User: The target is coenzyme PQQ synthesis protein D (PqqD) from Amycolatopsis.

Target sequence: MRLIRRGRTAPMSVVPGRGVRVTRVDDGYTLIDARGRVLHLNITAAVMLDALVVGGLDGAVSATRERFGVGEDTARADAARLLRDLLDRKVVRWA

Starting minibinder: MEERYEFMINVVENPKELIEFLKEAYEEMKRSGGEPSYNAIAAISMARIYLRELADELSEEERELIEELKELLEELIEEYRAAQ

Structure prediction before any mutation:
């Protein structure tokens, strides 16, 4: 078996799930999924979601740190939790 | 201007859950002396979207109750801010 050193892979990003509607509100996002569930993401979560769409988890960590001044470990934990939660609910899907 | 870092997601699956969330947010604000909470702000936002985008999923009773609860929360927030 050949050992291949892998560099950093391209960011895995997400797009809104099929049938999901995103509405920008004063204090974040409100999303309506295909099942009629309504989600509210506050401003912090909305910034993270936008960045997940553009640049995946690494992009979300960077954007969160730049916008809110939090540490990398906190930003990564929160962004990863958001990503997993939204994927599980099918609010987003892998691009 | 400094933005406070608070990470929050709220979910309701149907009008009954929205009504319960509005009631819970109202009681939470009353216990805290009317101080606006993220739950109250989220509940108001979700109610607005339900009334605007998902009105056909609401009975007349549900619509009236959601509007009333939303307005009660909004009124509490206004009163708190006016007293500051």
């Amino acid at each position: 078996m050949r050992l291949i050193r892998r560099g950093r892979t391209a960011p895995m990003s997400v797009v809104p799930g099929r049938g999901v509607r995103v509405t920008r509100v004063d204090d974040g996002y409100t999303l309506i999924d295909a099942r009629g569930r309504v989600l509210h993401l506050n401003i912090t979560a909305a910034v993270m979601l936008d960045a997940l769409v553009v640049g995946g988890l690494d992009g979300a960590v960077s954007a969160t740190r730049e916008r809110f001044g939090v540490g990398e470990d906190t930003a990564r934990a929160d962004a990863a939790r958001l990503l997993r939660d939204l994927l599980d609910r099918k609010v987003v899907r892998w691009a | 201007m400094e933005e406070r870092y608070e990470f929050m997601i709220n979910v309701v699956e149907n009008p009954k859950e929205l009504i319960e969330f509005l009631k819970e947010a109202y009681e939470e604000m009353k216990r805290s002396g009317g101080e606006p909470s993220y739950n109250a702000i989220a509940a108001i936002s979700m109610a607005r979207i339900y009334l605007r985008e998902l009105a056909d999923e609401l009975s007349e009773e549900e619509r009236e109750l959601i509007e009333e609860l939303k307005e009660l929360l909004e009124e509490l927030i206004e009163e708190y801010r006016a007293a500051q």

Advisor: Each effect described here is judged from a computer model of the interface, so structures and outcomes alike are predicted, not measured.

User: What happens with I9H and V11D? In the binder's strand, I9 rests against the target's L82, and V11 against its L39 and R89.

Advisor: This variant ranks worse. H9 hydrogen-bonds to the target's D85 and touches L41 instead of L82, while D11 keeps both neighbors and adds a salt bridge to R89. The new polar bonds may not repay the cost of putting polar groups against leucines.

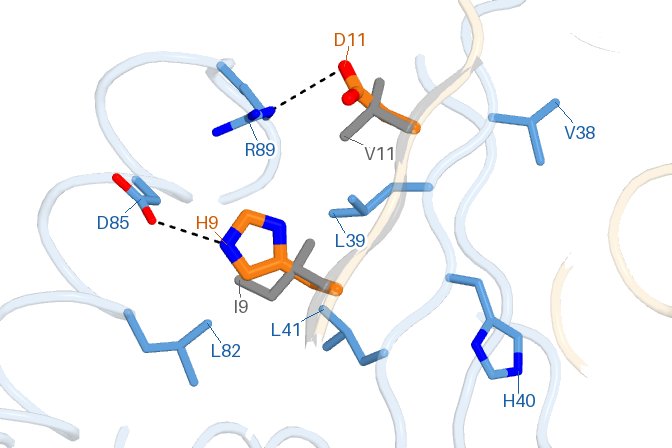
I9H and V11D near the target's L39, L41, L82, D85 and R89, with old side chains gray, new ones orange and target residues blue. In every panel, a dashed line is a polar contact in that particular model; some don't hold up in repeat predictions, and the text doesn't count them.

User: And E6G? This binder loop residue hydrogen-bonds through its backbone to the target's N42 and T44.

Advisor: It ranks better and becomes the parent sequence. G6 keeps both bonds, and the binder's R4 gains a backbone hydrogen bond to T44. Glycine may help the loop settle, or it may help to remove a charge that has no partner.

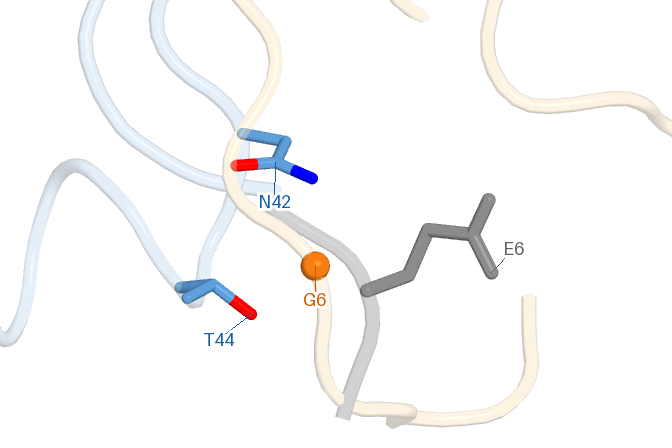
E6G beside the target's N42 and T44.

User: What about I9R with Y50Q? The binder's I9 lies against the target's L41 and L82, and Y50, in its second helix, against V38.

Advisor: The pair ranks far worse, and the model cannot place the binder reliably. Both substitutions take away hydrophobic packing, a plausible cause, but their effects cannot be separated.

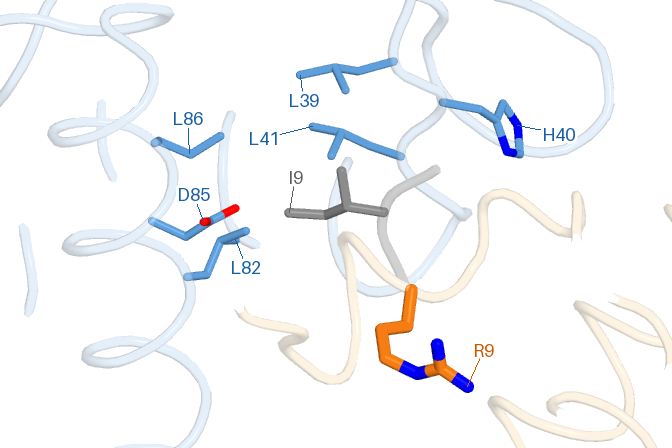
I9R with the target's L39, L41, L82, D85 and L86.

User: Take Y5N with E53D. The binder's Y5 nestles among the target's T44, M48, T64, F68, V70 and T74 and hydrogen-bonds to D78. Its E53 pairs with the target's R21 and touches I32.

Advisor: That ranks far worse. N5 retains only D78, and D53 touches I32 without the salt bridge. The binder also loses the salt bridge from E3 to the target's R67, and R4's bond to T44. Both new side chains are probably too short for their jobs.

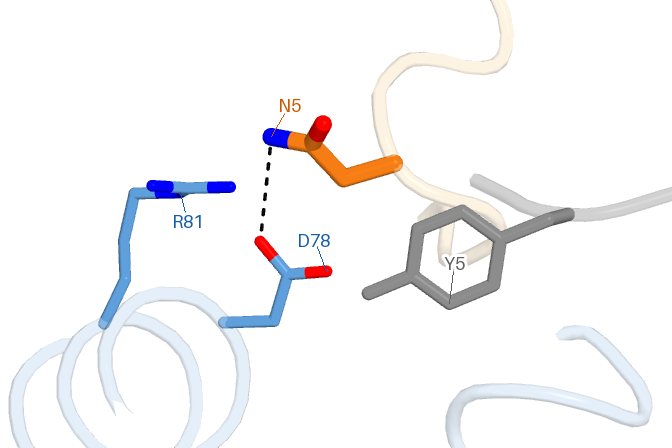
Y5N near the target's D78 and R81, with the old binder laid onto the new pose.

User: How do M8Q and M46F fare? The binder's M8 packs and makes backbone hydrogen bonds with the target's N42, while M46 covers its V38, L39 and H40.

Advisor: Together they rank far worse, although Q8 and F46 keep all those partners. The contacts do not explain the drop.

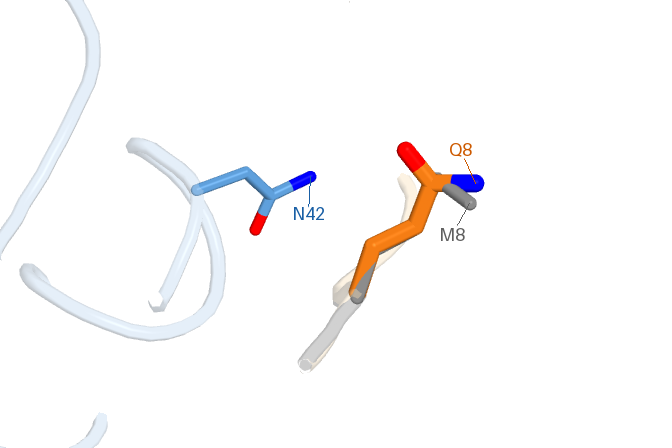
M8Q beside the target's N42.

User: What does S45R do? This serine in the binder's second helix only grazes the target's V25, T30 and H40.

Advisor: The variant ranks far worse. R45 forms salt bridges with the target's D26 and D27 and leans on V25 and H40, while the binder's I49 trades T23 for V38. That change suggests the long arginine disturbs how the helix sits, despite the complementary charges.

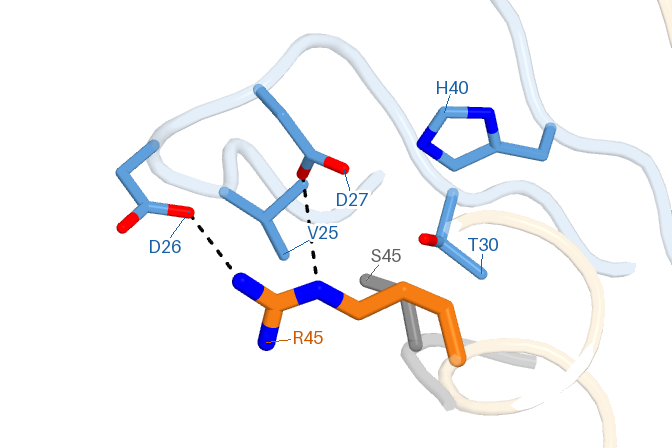
S45R among the target's V25, D26, D27, T30 and H40.

User: Consider Y5H with R52Y. The binder's Y5 occupies the target pocket lined by M48, F68 and V70, bonding to D78, and R52 just brushes the target's T23.

Advisor: This ranks far worse. H5 hardly reaches D78, Y52 finds no lasting partner, and the binder's E3 and R4 lose their bonds. The smaller, more polar ring probably cannot anchor the loop, though R52Y may contribute.

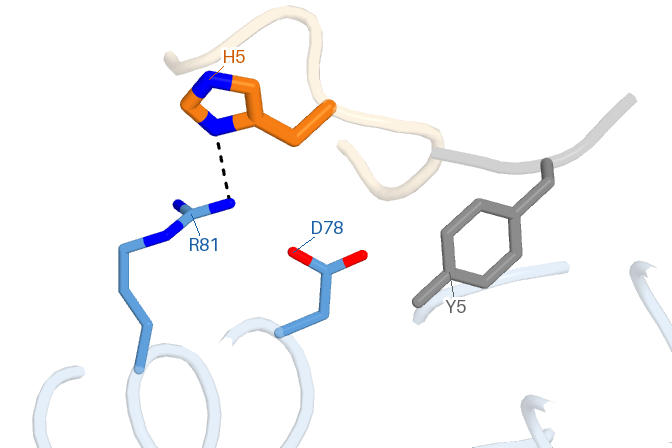
Y5H near the target's D78 and R81, with the old binder laid onto the new pose.

User: And M8Y with A42N? The binder's M8 runs alongside the target's N42, and its A42 sits against the target's H40.

Advisor: Here the design ranks far worse, with no dependable arrangement of the complex. Larger side chains could crowd the place where the binder's strand and helix meet the target, but that is a guess.

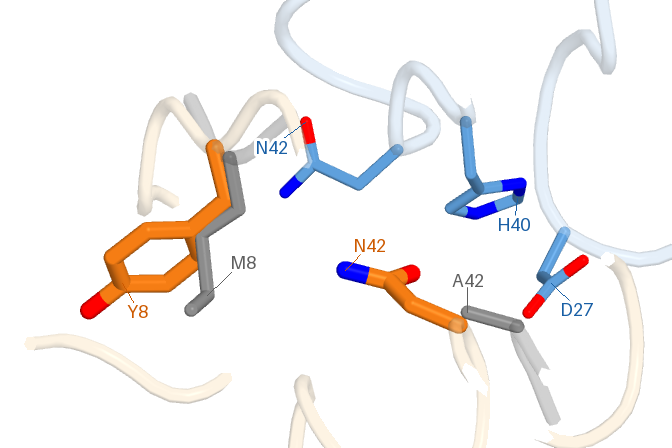
M8Y and A42N with the target's D27, H40 and N42.

User: What if E3L accompanies A42Q? The binder's E3 touches the target's I43 and pairs with R67, while A42 meets the target's H40.

Advisor: The combination ranks far worse. L3 makes no persistent contact, whereas Q42 stays against H40 and adds a hydrogen bond to it. The lost charge pair could be responsible, as could extra bulk at binder position 42.

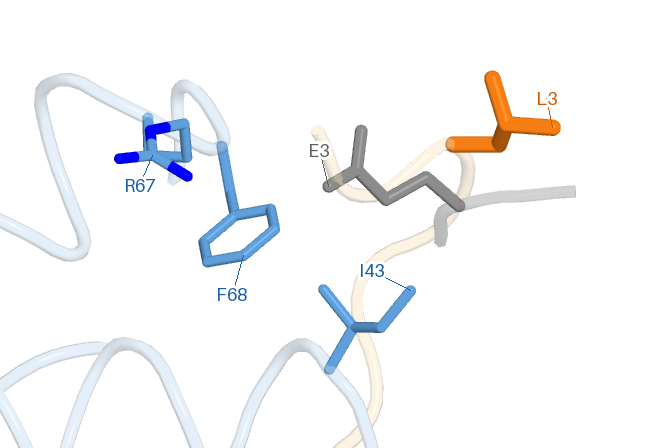
E3L near the target's I43, R67 and F68.

User: How about G6S and F7I? The binder's G6 makes backbone bonds to the target's N42 and T44, and F7 spreads over T44, A45, M48, D78, R81 and L82.

Advisor: The ranking is about the same, so the parent sequence stays. S6 keeps the backbone bonds, but I7 misses R81 and L82, and the binder's E3 and R4 lose their bonds. A smaller hydrophobic residue seems adequate at position 7, and those two bonds look dispensable here.

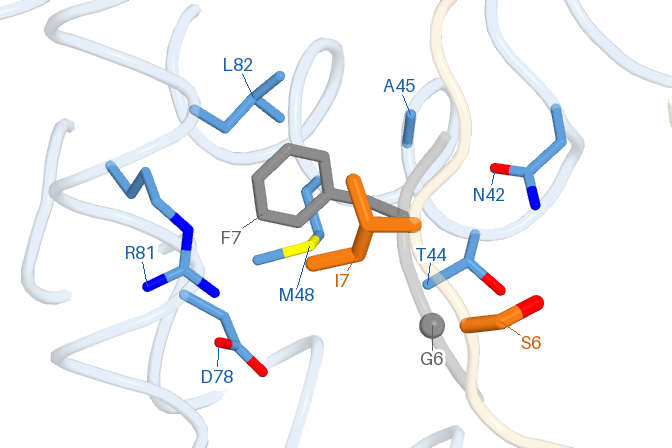
G6S and F7I with the target's N42, T44, A45, M48, D78, R81 and L82.

User: What comes of E13L alone? Just past the binder's strand, E13 lies against the target's R37.

Advisor: It ranks far worse. L13 still touches R37, so the contacts offer little explanation. A bulky hydrophobic group may be a poor fit beside this charged residue.

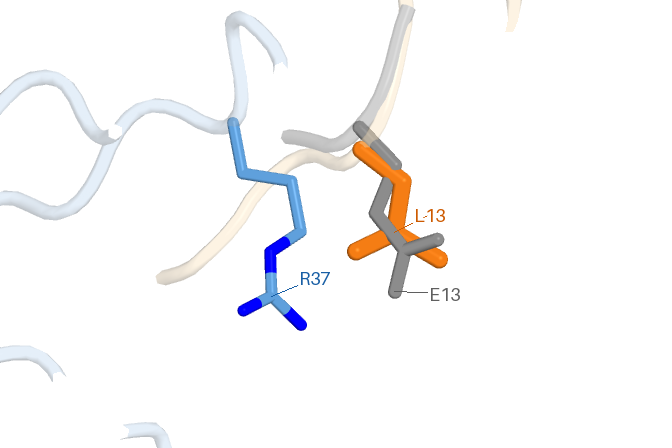
E13L beside the target's R37.

User: Suppose Y5A comes with M8T. The binder's Y5 fills its pocket on the target, from M48 and F68 across to D78, and M8 adjoins the target's N42.

Advisor: That variant ranks worse. T8 preserves the bonds to N42, but A5 touches only D78. The binder's E3 and R4 lose their bonds, and I9 leaves the target's L82. The vacated pocket is the likelier cause, though neither substitution is isolated.

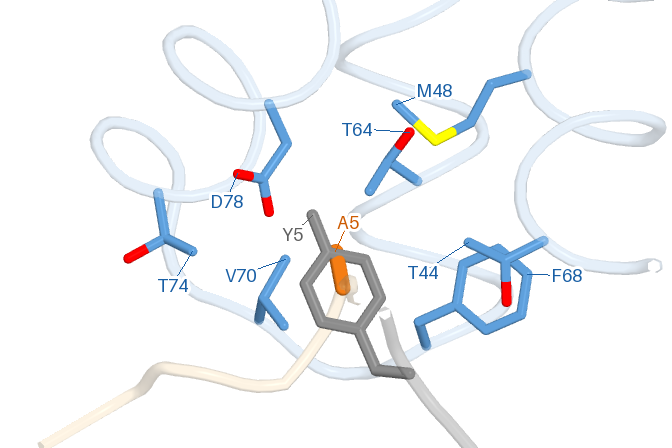
Y5A with the target's T44, M48, T64, F68, V70, T74 and D78.

User: And F7M with I49V? The binder's F7 covers the target patch around A45, M48 and L82, while I49 meets the target's T23, T30 and I32.

Advisor: They rank about level with the parent sequence and are not kept. M7 holds on to A45, R81 and L82, V49 to T30 and I32, and the binder's R4 loses its bond to T44. Both sites appear to tolerate somewhat less hydrophobic bulk.

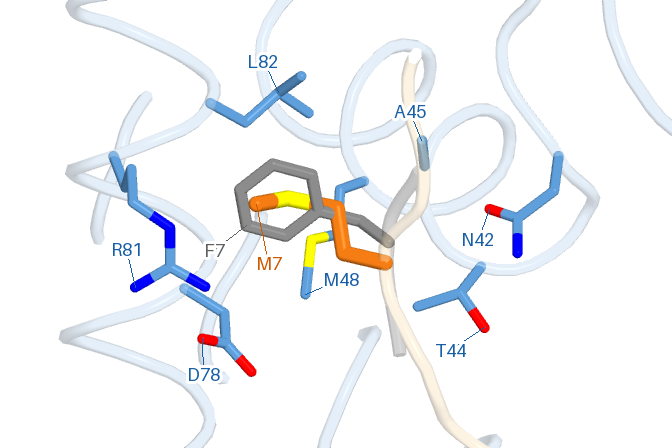
F7M with the target's T44, A45, M48, D78, R81 and L82.

User: What about Y5F and F7W? The binder's Y5 hydrogen-bonds to the target's D78 from within its pocket, and F7 lies nearby on A45, M48 and L82.

Advisor: This pair ranks far worse. F5 moves out to the target's A77, D78 and R81, and W7 only skims N42. The binder's R4 now pairs with D78, but the bonds from E3 to R67, R4 to T44 and G6 to N42 disappear. The missing hydroxyl, the larger ring or both may dislodge the loop.

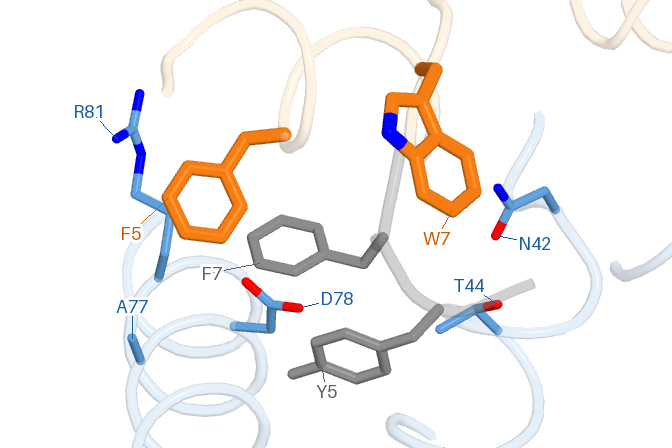
Y5F and F7W near the target's N42, A77, D78 and R81, with the old binder laid onto the new pose.

User: How do R4A and L54M compare? The binder's R4 has a backbone bond to the target's T44, and L54 rests on the target's I32.

Advisor: They rank worse. A4 scarcely touches T44, while M54 extends across I32, G36 and V38. Broader contact is evidently not enough, but either substitution could cause the decline.

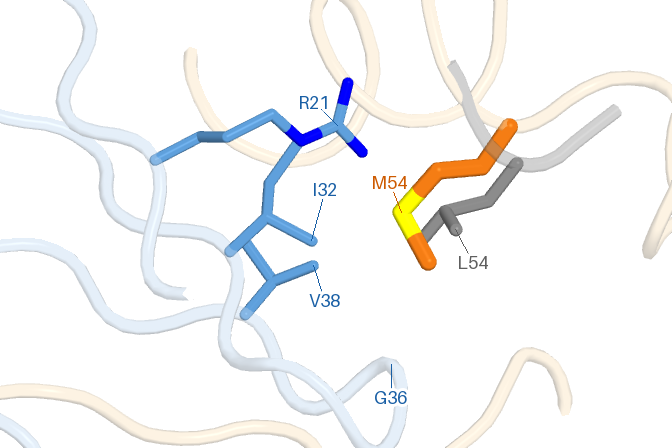
L54M with the target's R21, I32, G36 and V38.

User: What happens with M8K and E13A? The binder's M8 is bonded to the target's N42, and E13 sits against its R37.

Advisor: The variant ranks better, and both substitutions enter the parent sequence. K8 keeps every interaction with N42. A13 only grazes the target's G36 and R37, while the binder's V11 gains contact with R37. A small residue at 13 may let the strand settle closer, unlike leucine, though lysine could account for the gain.

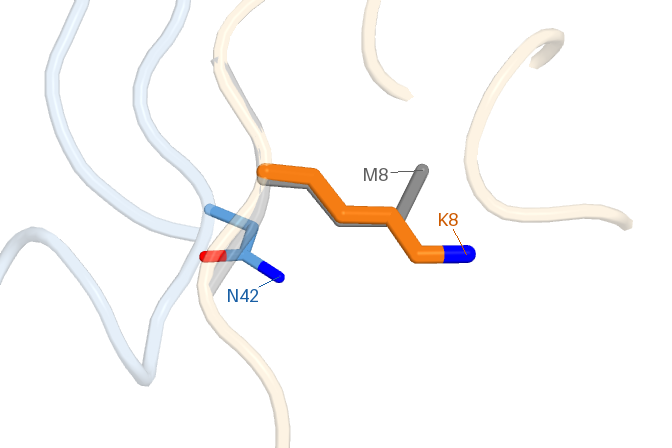
M8K beside the target's N42.

User: And N10A with Y38F? The binder's N10 pairs backbone to backbone with the target's H40. Its Y38 hydrogen-bonds to H40 and packs against H40 and N42.

Advisor: This ranks better, so both are carried forward. A10 keeps the backbone pairing, and F38 keeps the packing without the hydrogen bond. The binder's S45 gains a bond to the target's T30, while Y5 loses touch with M48. Fewer polar groups around H40 may make it cheaper to shed water there, though neither substitution can be credited alone.

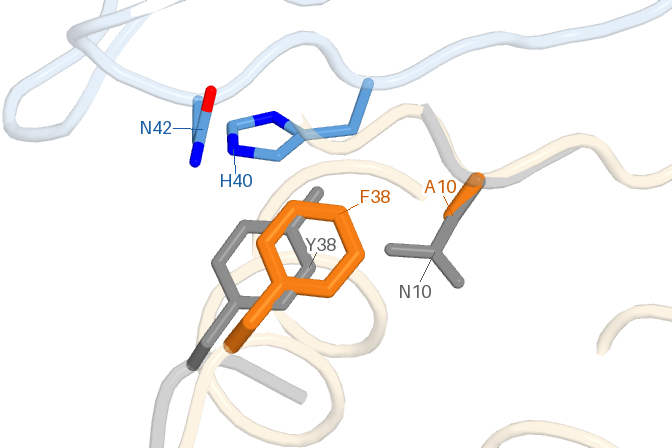
N10A and Y38F beside the target's H40 and N42.

User: What do A13S and S45A do? In the parent sequence, A13 touches the target's R37 and S45 hydrogen-bonds to its T30.

Advisor: The ranking hardly moves, and neither is adopted. S13 stays against R37, and A45 exchanges the hydrogen bond for contact with the target's H40. Small size seems to matter more than a hydroxyl at both positions.

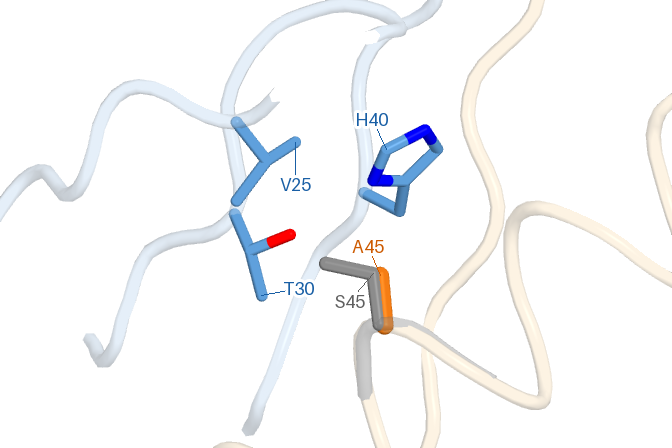
S45A with the target's V25, T30 and H40.

User: How about Y50L? The binder's Y50 lies on the target's V38.

Advisor: It ranks about the same, leaving the parent sequence unchanged. L50 makes only faint contact with V38, but the binder's V12 now packs there and may compensate.

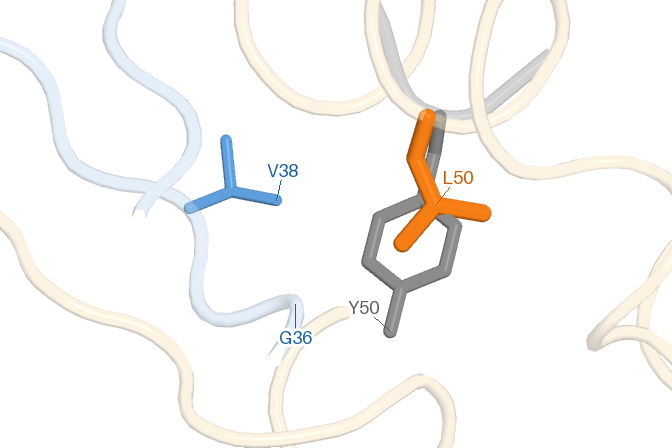
Y50L near the target's G36 and V38.

User: Which design comes out best overall?

Advisor: The one carrying E6G, M8K, N10A, E13A and Y38F. It ranks far better than the start, and its interface is predicted with confidence.

Final sequence: MEERYGFKIAVVANPKELIEFLKEAYEEMKRSGGEPSFNAIAAISMARIYLRELADELSEEERELIEELKELLEELIEEYRAAQ

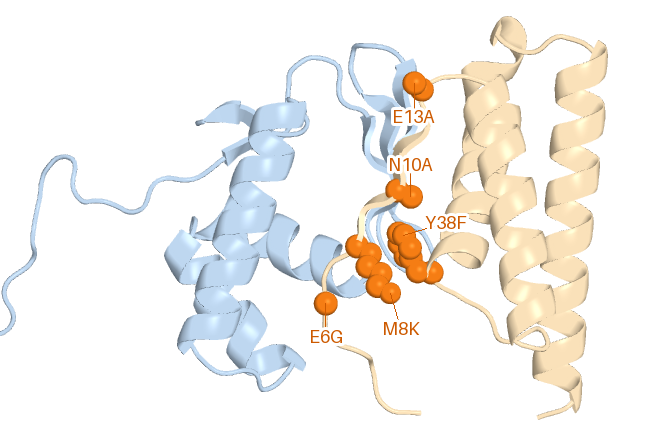
The final complex, with the target pale blue, the binder pale orange and the side chains that differ from the start as orange spheres.

User: What does this target want from a binder?

Advisor: The predictions favor a strand whose positions 8, 10 and 12 pair through the backbone with the target's N42, H40 and V38, with hydrophobic residues at 9 and 11 facing its L41 and L39. In the preceding loop, they favor tyrosine at 5, reaching the target's F68, V70 and D78, although every replacement comes with another substitution. Binder position 6 suits glycine and appears to tolerate serine, while 7 accepts phenylalanine, isoleucine or methionine.

On the binder's helix, the preferred design has phenylalanine at 38 and alanine at 42 against the target's H40, hydrophobic residues at 46, 49, 50 and 54 over its V38 and I32, and glutamate at 53 opposite its R21. Binder positions 13 and 45 do well with alanine or serine.

The clearest things to avoid are leucine at 13 and arginine at 45, each of which ranks far worse alone. Paired substitutions also argue against polar residues at 9 and 11, tryptophan at 7 and larger side chains at 42. An added salt bridge or hydrogen bond does not by itself improve predicted binding, and the models seem to care more that the loop, strand and helix stay seated.